Scientist: The target is a Micromonospora protein annotated as a flavin reductase, possibly just one domain of it. Its sequence is MIARPRPHLPMRPAWLCRNCAAPWPCGPAQLALAAEFYGHSIALAFYLAASMQEAIDDAYGLGLCPDLPALHARFLGWLSLARRSHR

The starting antibody Fv is VH: EVQLVESGGGLVKPGGSLKLSCAASGFTFSSYAMSWVRQTPEKRLEWVATITSDGSKKYYPDSVKGRFTISRDNAKNSLYLQMSSLRSEDTAMYYCARITKLLGFIELMDYWGQGTSVTVSS VL: EIVLTQSPALMAASPGEKVTITCSVSLSSRHSLLFWYQQKSETSPKPWIYGAFILFSGVPVRFSGSGSGTSYSLTISSMEAEDAATYYCQQLSKGRRTFGGGTKLEIK

Folding the sequences together gives this model.
Amino acid sequence: MIARPRPHLPMRPAWLCRNCAAPWPCGPAQLALAAEFYGHSIALAFYLAASMQEAIDDAYGLGLCPDLPALHARFLGWLSLARRSHR
Amino acid sequence: EVQLVESGGGLVKPGGSLKLSCAASGFTFSSYAMSWVRQTPEKRLEWVATITSDGSKKYYPDSVKGRFTISRDNAKNSLYLQMSSLRSEDTAMYYCARITKLLGFIELMDYWGQGTSVTVSS
Amino acid sequence: EIVLTQSPALMAASPGEKVTITCSVSLSSRHSLLFWYQQKSETSPKPWIYGAFILFSGVPVRFSGSGSGTSYSLTISSMEAEDAATYYCQQLSKGRRTFGGGTKLEIK
Repeated sequence: MIARPRPHLPMRPAWLCRNCAAPWPCGPAQLALAAEFYGHSIALAFYLAASMQEAIDDAYGLGLCPDLPALHARFLGWLSLARRSHR
Repeated sequence: EVQLVESGGGLVKPGGSLKLSCAASGFTFSSYAMSWVRQTPEKRLEWVATITSDGSKKYYPDSVKGRFTISRDNAKNSLYLQMSSLRSEDTAMYYCARITKLLGFIELMDYWGQGTSVTVSS
Repeated sequence: EIVLTQSPALMAASPGEKVTITCSVSLSSRHSLLFWYQQKSETSPKPWIYGAFILFSGVPVRFSGSGSGTSYSLTISSMEAEDAATYYCQQLSKGRRTFGGGTKLEIK
């Protein structure tokens, strides 16, 4: 069996992808999550909301004031597009 | 186009006071946090103050706390730095800088003005 | 007290040479971000790299950033005359912004 490459996971506290350095969730992470959570869109939404809360906590740990609408769009905004891509 | 223009610098004696201004244009000033950063004659950069977009919170390093006050007037698109009890080590070029939030929380000073010079000399 | 030490303080490079500038942070912090600024003579600093390795808009791809913890680097894969400038690293931690002493890069 071929060893799988490392998943596209966030590197904290910057929340950049460990694999491709893009802002997480990067494109490949979104595709992987959409596939992993196929048929379970509510569970995916909770997972991403929890991830967003961790990013908010990291922003406060840095002494910053996070932009909540922008984080919401980044972590959750792509979910409506993923739904439109299904059959 | 984003522009930041500082003014109000000059020569002042130790213990004196000076008020710097920064005129902003080309963006919605009230949506952005702002900072003052100074550059000493030795070319060292030092953060001086930060103010939130609505002016509700202000932050300073210990070196200027109690002597400097950052303020803003969003109706006039203007940022200010009131300096008092000035010392020779406050001699520097003072820049105002706009803070943008990238990726929802990463604060970056993306646009800087040209600076205004302050000399504190006996 | 966090101190950023840049090395070297001054260097020169010929066109086409690879250039590496380092920034050492005196204490490791789990909650910190690193930035690089470029400043040319008689101008204000410009953002260059954020998040240790993301190029700011308009920065040539010959630049890259790397590092973590207490050691960070800015690299120019092939020096060009327009790259002659002073480069500053800056750390953000606990709402405080601390700059390195700068590295002046000259063209030979």

Where does it sit?

Colleague: Across a loop running from M11 to P23 and a stretch from D57 to R74, where two helices flank another loop. Target residues go unprefixed, while H: and L: mark the binder's heavy and light chains, each numbered sequentially. All structures and binding outcomes here are predicted from modelled complexes, not measured.

Scientist: What about L:S32A, in CDR-L1? The serine only grazes P13 and L62.

Colleague: The modelled interface is essentially unchanged, so the parent, our best design so far, stays. Alanine grazes the same pair, suggesting the hydroxyl contributes little.

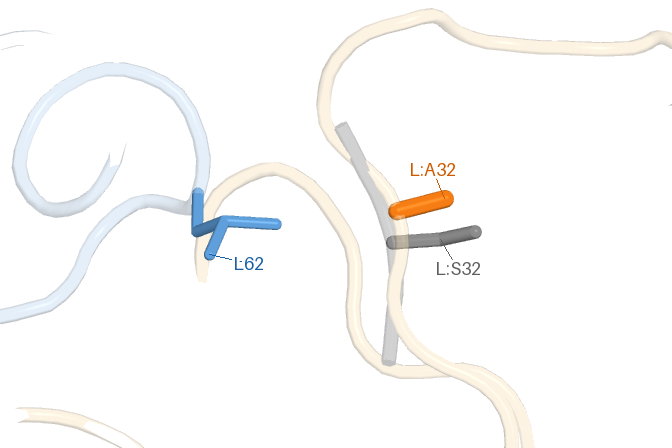
L:S32A beside L62, with old side chains gray, new ones orange and target residues blue. Throughout, dashed lines are the polar contacts of just the one model drawn; some don't hold up in repeat predictions, and the text doesn't count them.

Scientist: And H:G104D and H:I106L in CDR-H3, with L:S32R? The glycine makes a backbone hydrogen bond with D67, the isoleucine brushes A14, and the serine skims P13 and L62.

Colleague: The modelled interface improves, and this variant becomes the parent. H:D104 keeps the backbone bond, packs against A70 and L71, and forms a salt bridge with R74. H:L106 settles against A14, while L:R32 remains marginal. Charge pairing and closer packing plausibly help, though no edit is isolated.

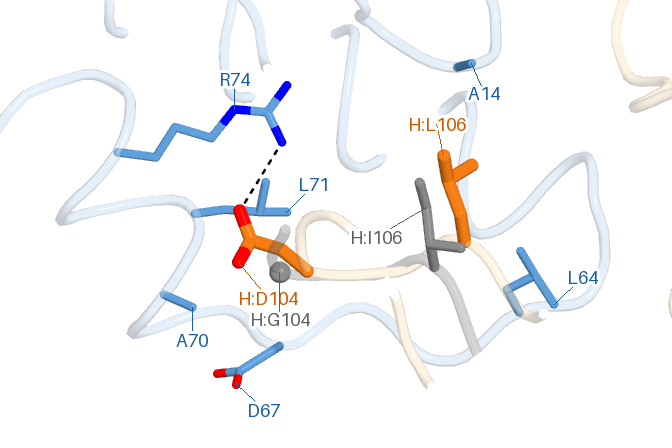
H:G104D and H:I106L with A14, D67, A70, L71 and R74.

Scientist: In CDR-L3, L:G95 shares a backbone hydrogen bond with L62. What does L:G95Q do?

Colleague: It is expected to give a far weaker binder, with no reliable pose. So close an approach may need glycine's flexibility or its lack of a side chain.

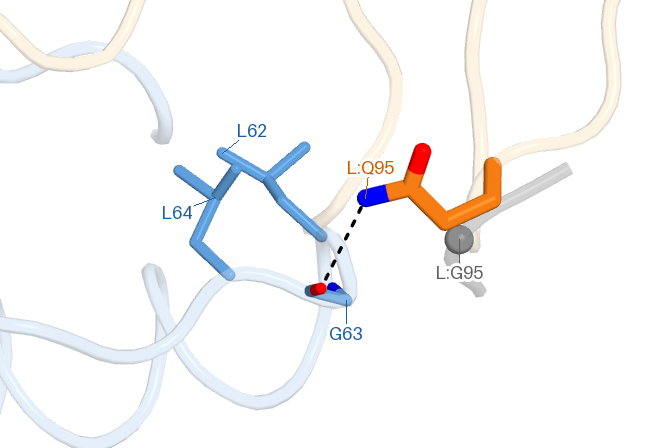
L:G95Q near L62, G63 and L64.

Scientist: Take H:L103I, L:L33F and L:S93A. H:L103 rests on L16 and P23, with a backbone hydrogen bond to R74. L:L33 lies against A14 and L62, and L:S93 just reaches L62.

Colleague: The modelled interface deteriorates sharply, and the binder's placement becomes uncertain. Both leucine replacements stay hydrophobic but change shape, so poor fit is a possible cause.

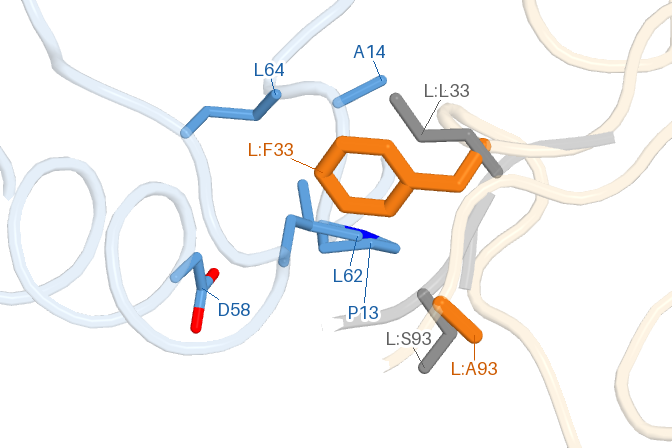
L:L33F and L:S93A near P13, A14 and L62, overlaid on the parent's pose.

Scientist: How about H:D104E, L:R30Y and L:G95T? The aspartate pairs with R74, L:R30 sits near the like-charged R12, and the glycine bonds to L62's backbone.

Colleague: A much weaker binder is predicted, without a dependable pose. Any relief of charge repulsion fails to show. Losing the glycine is my suspect, given L:G95Q, but the other edits could contribute.

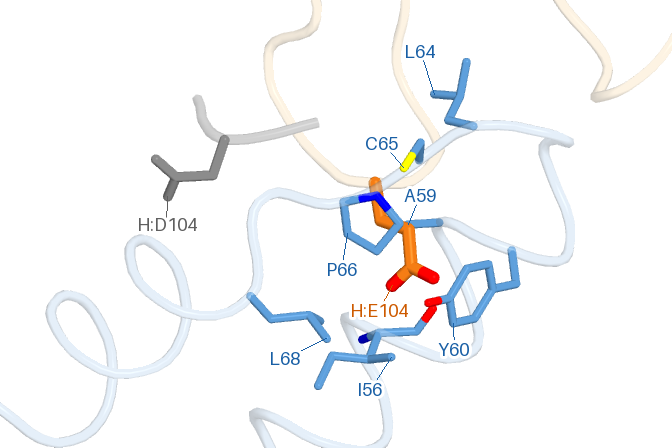
H:D104E near A59, Y60, L64 and P66, overlaid on the parent's pose.

Scientist: What of H:S31K, H:S56N and L:H31K? Neither serine has a lasting target contact. The histidine hydrogen-bonds to D58 and packs against D58, G61 and L62.

Colleague: The modelled interface holds about level, and the parent stays. The edited heavy positions remain out of contact. L:K31 forms a salt bridge with D58 and keeps G61 but loses the packing on L62, while H:F105 picks up W15. Gains and losses may cancel.

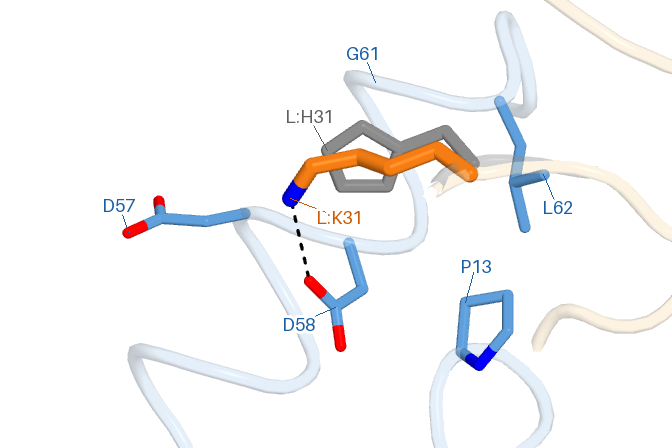
L:H31K with D57, D58, G61 and L62.

Scientist: In CDR-L2, L:I54 leans on L16 and A21. What happens with L:I54N?

Colleague: The modelled interface deteriorates badly, leaving no trustworthy pose. A polar amide is probably a poor neighbour for those two nonpolar side chains.

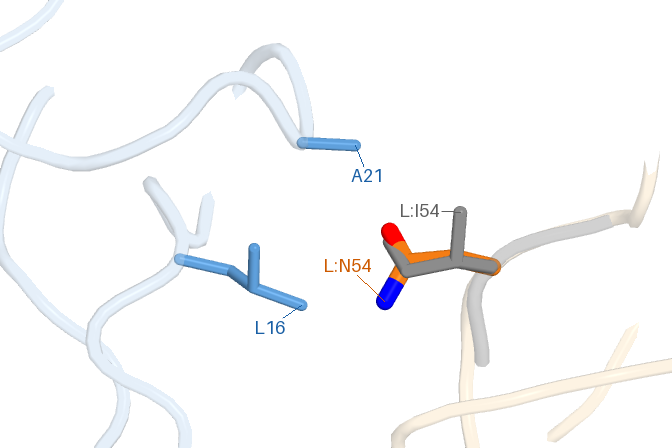
L:I54N beside L16 and A21, overlaid on the parent's pose.

Scientist: Suppose we combine H:L106V, L:I54L and L:G95T. The original residues meet A14, the L16 and A21 pair, and L62's backbone, respectively.

Colleague: That variant is expected to bind far more weakly, and its pose is unresolved. The glycine is replaced again, so we cannot judge the two conservative edits separately.

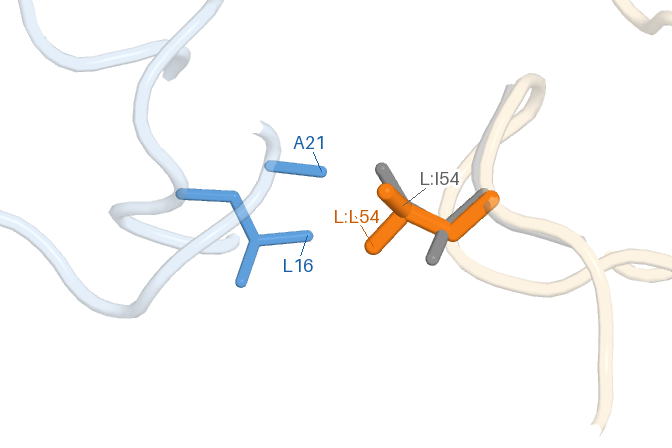
L:I54L beside L16 and A21, overlaid on the parent's pose.

Scientist: And H:D104L, H:L106R and L:L33R? The aspartate pairs with R74, both leucines touch A14, and L:L33 also touches L62.

Colleague: The modelled interface deteriorates severely, with no convincing placement. The edits remove a charge partner and put two charges against nonpolar surface, and either could be costly.

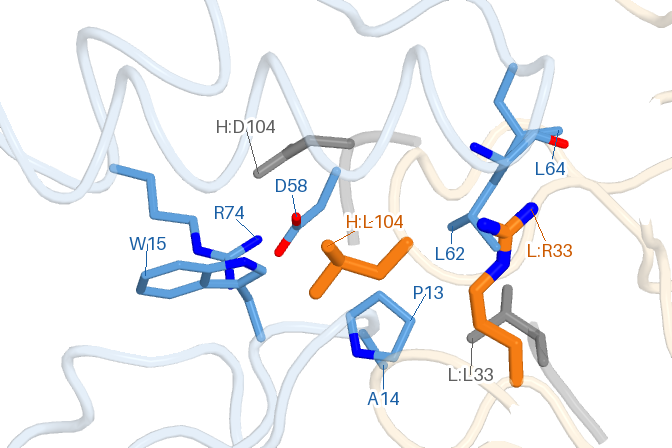
H:D104L and L:L33R near A14, L62 and R74, overlaid on the parent's pose.

Scientist: Consider H:D104M, L:I54V and L:K94L. These positions currently supply the R74 salt bridge, packing on L16 and A21, and another backbone hydrogen bond with L62.

Colleague: Predicted binding is much weaker, and no pose is secure. Methionine cannot form the salt bridge, but that is only one candidate cause among three edits.

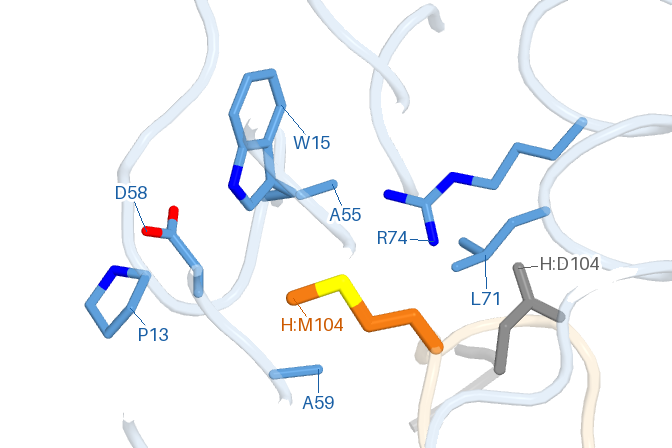
H:D104M near A59, L71 and R74.

Scientist: What about H:D104R alone? Besides pairing with R74, the aspartate contacts D67, A70 and L71.

Colleague: We expect a weaker binder, again with an uncertain pose. A positive charge replaces R74's negative partner, so this parent appears to prefer an acid here.

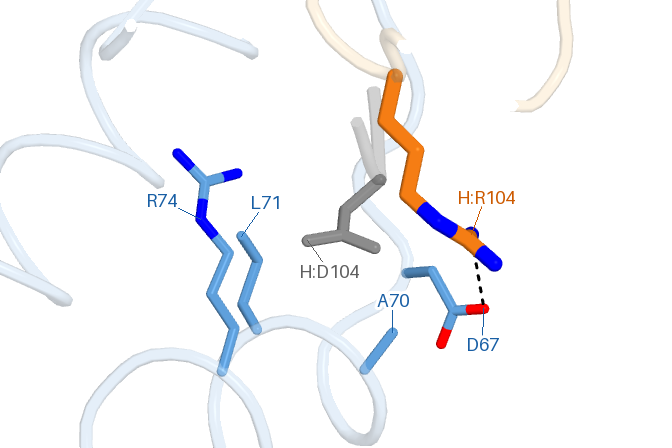
H:D104R with D67, A70, L71 and R74.

Scientist: How do H:D104E, H:F105W and L:I54T fare? The aspartate pairs with R74, the phenylalanine lies against A14, A59, P66 and L71, and the isoleucine against L16 and A21.

Colleague: The modelled interface deteriorates. Glutamate keeps the salt bridge but loses the D67 backbone bond. Tryptophan gains W15 and L64 and gives up P66, while threonine hardly reaches L16 and A21. Hydrogen bonds from H:K101 to C65 and H:L103 to R74 disappear, as does H:L106's packing on A14. The bulkier residues may be displacing CDR-H3.

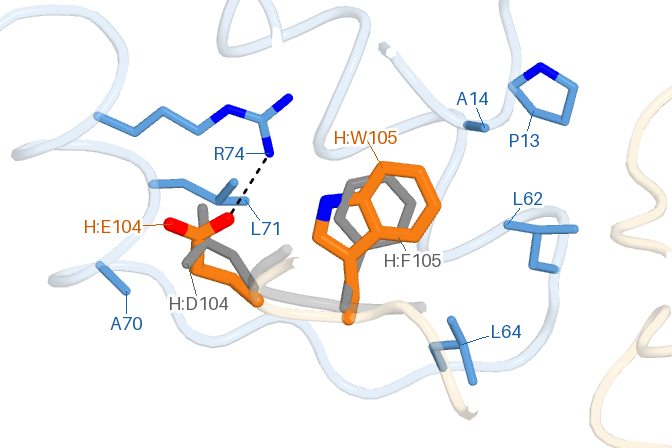
H:F105W and H:D104E with A14, L64, L71 and R74.

Scientist: And L:I54A, at that same contact with L16 and A21?

Colleague: This is expected to be a far stronger binder, and it becomes the parent. Alanine scarcely touches either residue, but framework residue L:Y50 now packs against L16, L:L92 against L62, and H:F105 against W15. A small nonpolar side chain may let the surrounding surface seat better. Asparagine and threonine are both larger and polar, which could explain the difference.

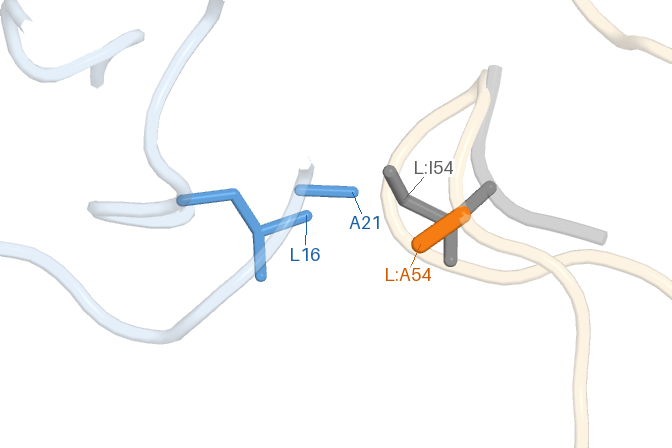
L:I54A beside L16 and A21.

Scientist: L:L33 now nestles against P13, A14 and L62. What does L:L33S do?

Colleague: The modelled interface deteriorates steeply, and the pose becomes unreliable. Leucine bridges both parts of the site, and a short polar serine probably cannot.

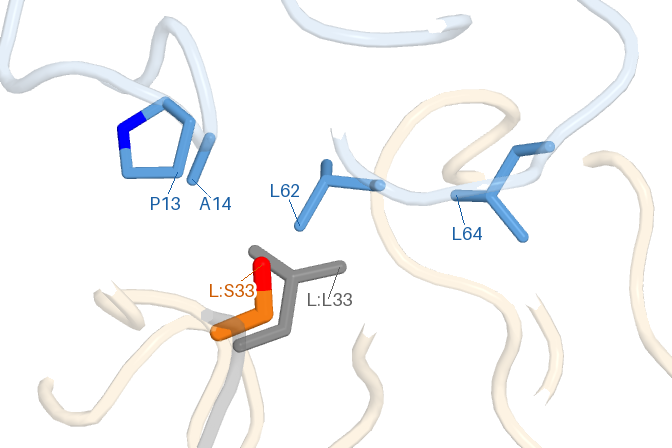
L:L33S near P13, A14 and L62, overlaid on the parent's pose.

Scientist: What about L:Y50D with L:L92T? The tyrosine covers L16, and the leucine meets L62 and L64.

Colleague: The prediction is a far weaker binder with no settled pose. Both edits put smaller, more polar groups against target leucines, likely sacrificing hydrophobic packing, though their shares are unknown.

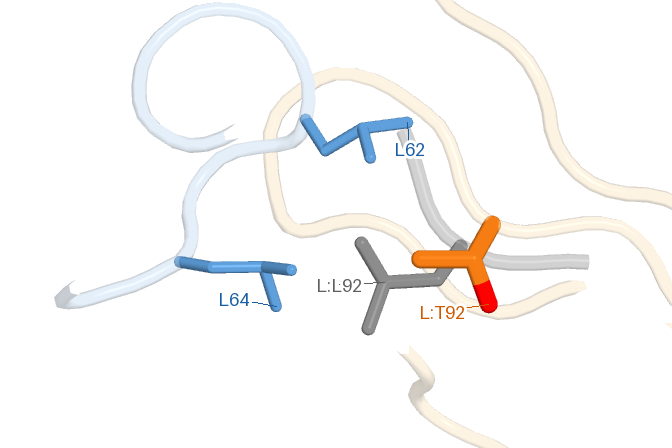
L:L92T beside L62 and L64.

Scientist: And L:L33Y with L:G51W? The leucine contacts P13, A14 and L62, while the glycine lightly touches A14 and L16.

Colleague: Here the modelled interface deteriorates heavily, with no credible placement. Two large rings may crowd the surface around A14.

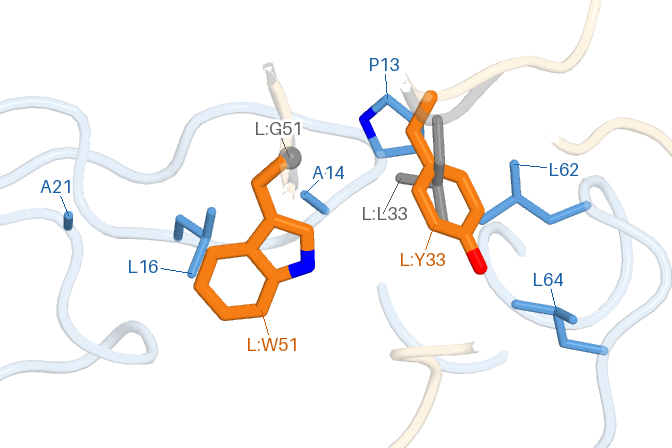
L:L33Y and L:G51W near A14, L16 and L62, overlaid on the parent's pose.

Scientist: Take H:F105K with L:F56A. H:F105 packs against A14, W15, A59, P66 and L71, whereas L:F56 has no consistent target contact.

Colleague: The modelled interface improves, making this the parent. Neither new residue holds a steady contact. H:L102 gains L64, H:L103 moves from L16 and P23 to A70 and L71, and H:K101 loses its bond to C65. CDR-H3 seems to rearrange, but the contacts don't explain why that helps or which edit is responsible.

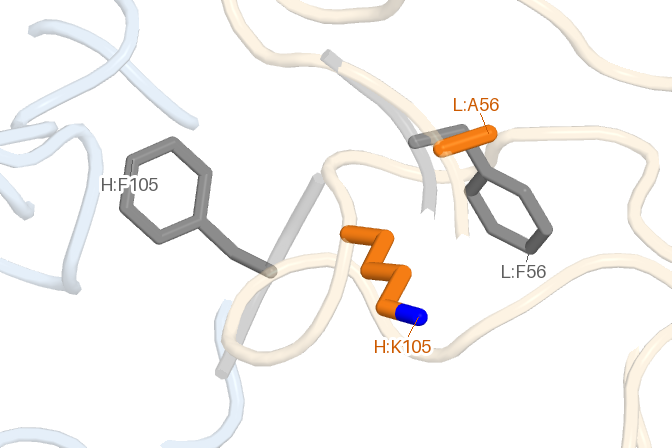
H:F105K and L:F56A, with the old binder overlaid on the new pose.

Scientist: How about L:R30Q and L:S93T? The arginine only skirts P13, and the serine L62.

Colleague: A much weaker binder is expected. Neither replacement keeps a steady contact, and the pose shifts. Such faint contacts hardly explain the loss, so these residues may help shape their loops.

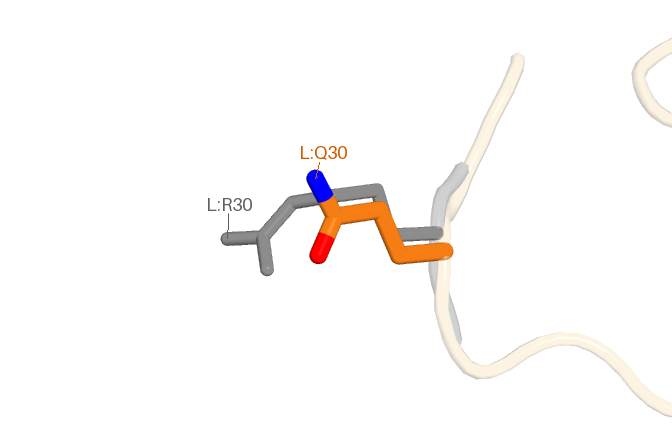
L:R30Q, with the old binder overlaid on the new pose.

Scientist: Which design comes out best?

Colleague: The one carrying H:G104D, H:F105K, H:I106L, L:S32R, L:I54A and L:F56A. It is predicted to bind far more strongly than the start, with a confidently modelled interface. Its sequence is VH: EVQLVESGGGLVKPGGSLKLSCAASGFTFSSYAMSWVRQTPEKRLEWVATITSDGSKKYYPDSVKGRFTISRDNAKNSLYLQMSSLRSEDTAMYYCARITKLLDKLELMDYWGQGTSVTVSS VL: EIVLTQSPALMAASPGEKVTITCSVSLSSRHRLLFWYQQKSETSPKPWIYGAFALASGVPVRFSGSGSGTSYSLTISSMEAEDAATYYCQQLSKGRRTFGGGTKLEIK

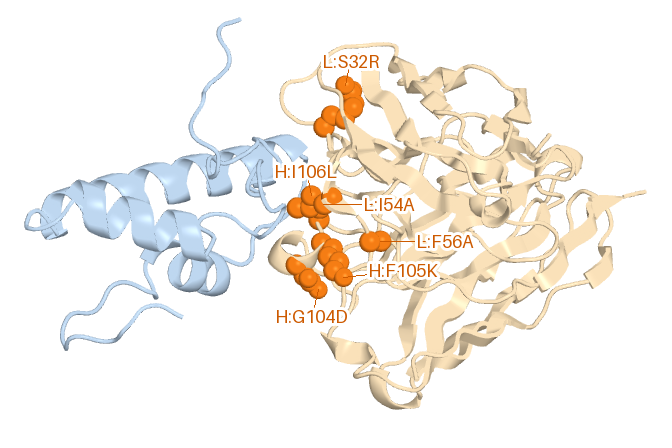
The final complex, with the target pale blue, the binder pale orange and changed side chains as orange spheres.

Scientist: So what does this target want from a binder?

Colleague: The predictions favor closely fitted hydrophobic side chains on both parts of the site. L:L33 bridges P13, A14 and L62, and H:L106 covers A14 and L16. The aromatics L:Y50 and L:F53 also meet L16, with L:F53 reaching M11, R18 and A21. L:L92, H:L102 and H:E107 pack around L64, while H:L103 takes A70 and L71.

For polar contacts, they favor a partner for D58, such as L:H31, and backbone bonds to L62 from L:K94 and L:G95. H:D104 is preferred in the earlier parents, although its R74 salt bridge is not among the final contacts. Alanine does best at L:54, and H:105 need not be aromatic.

They argue against replacing L:G95, putting polar side chains against the exposed leucines, adding bulk around L:33 and L:51, or changing L:R30 and L:S93 together.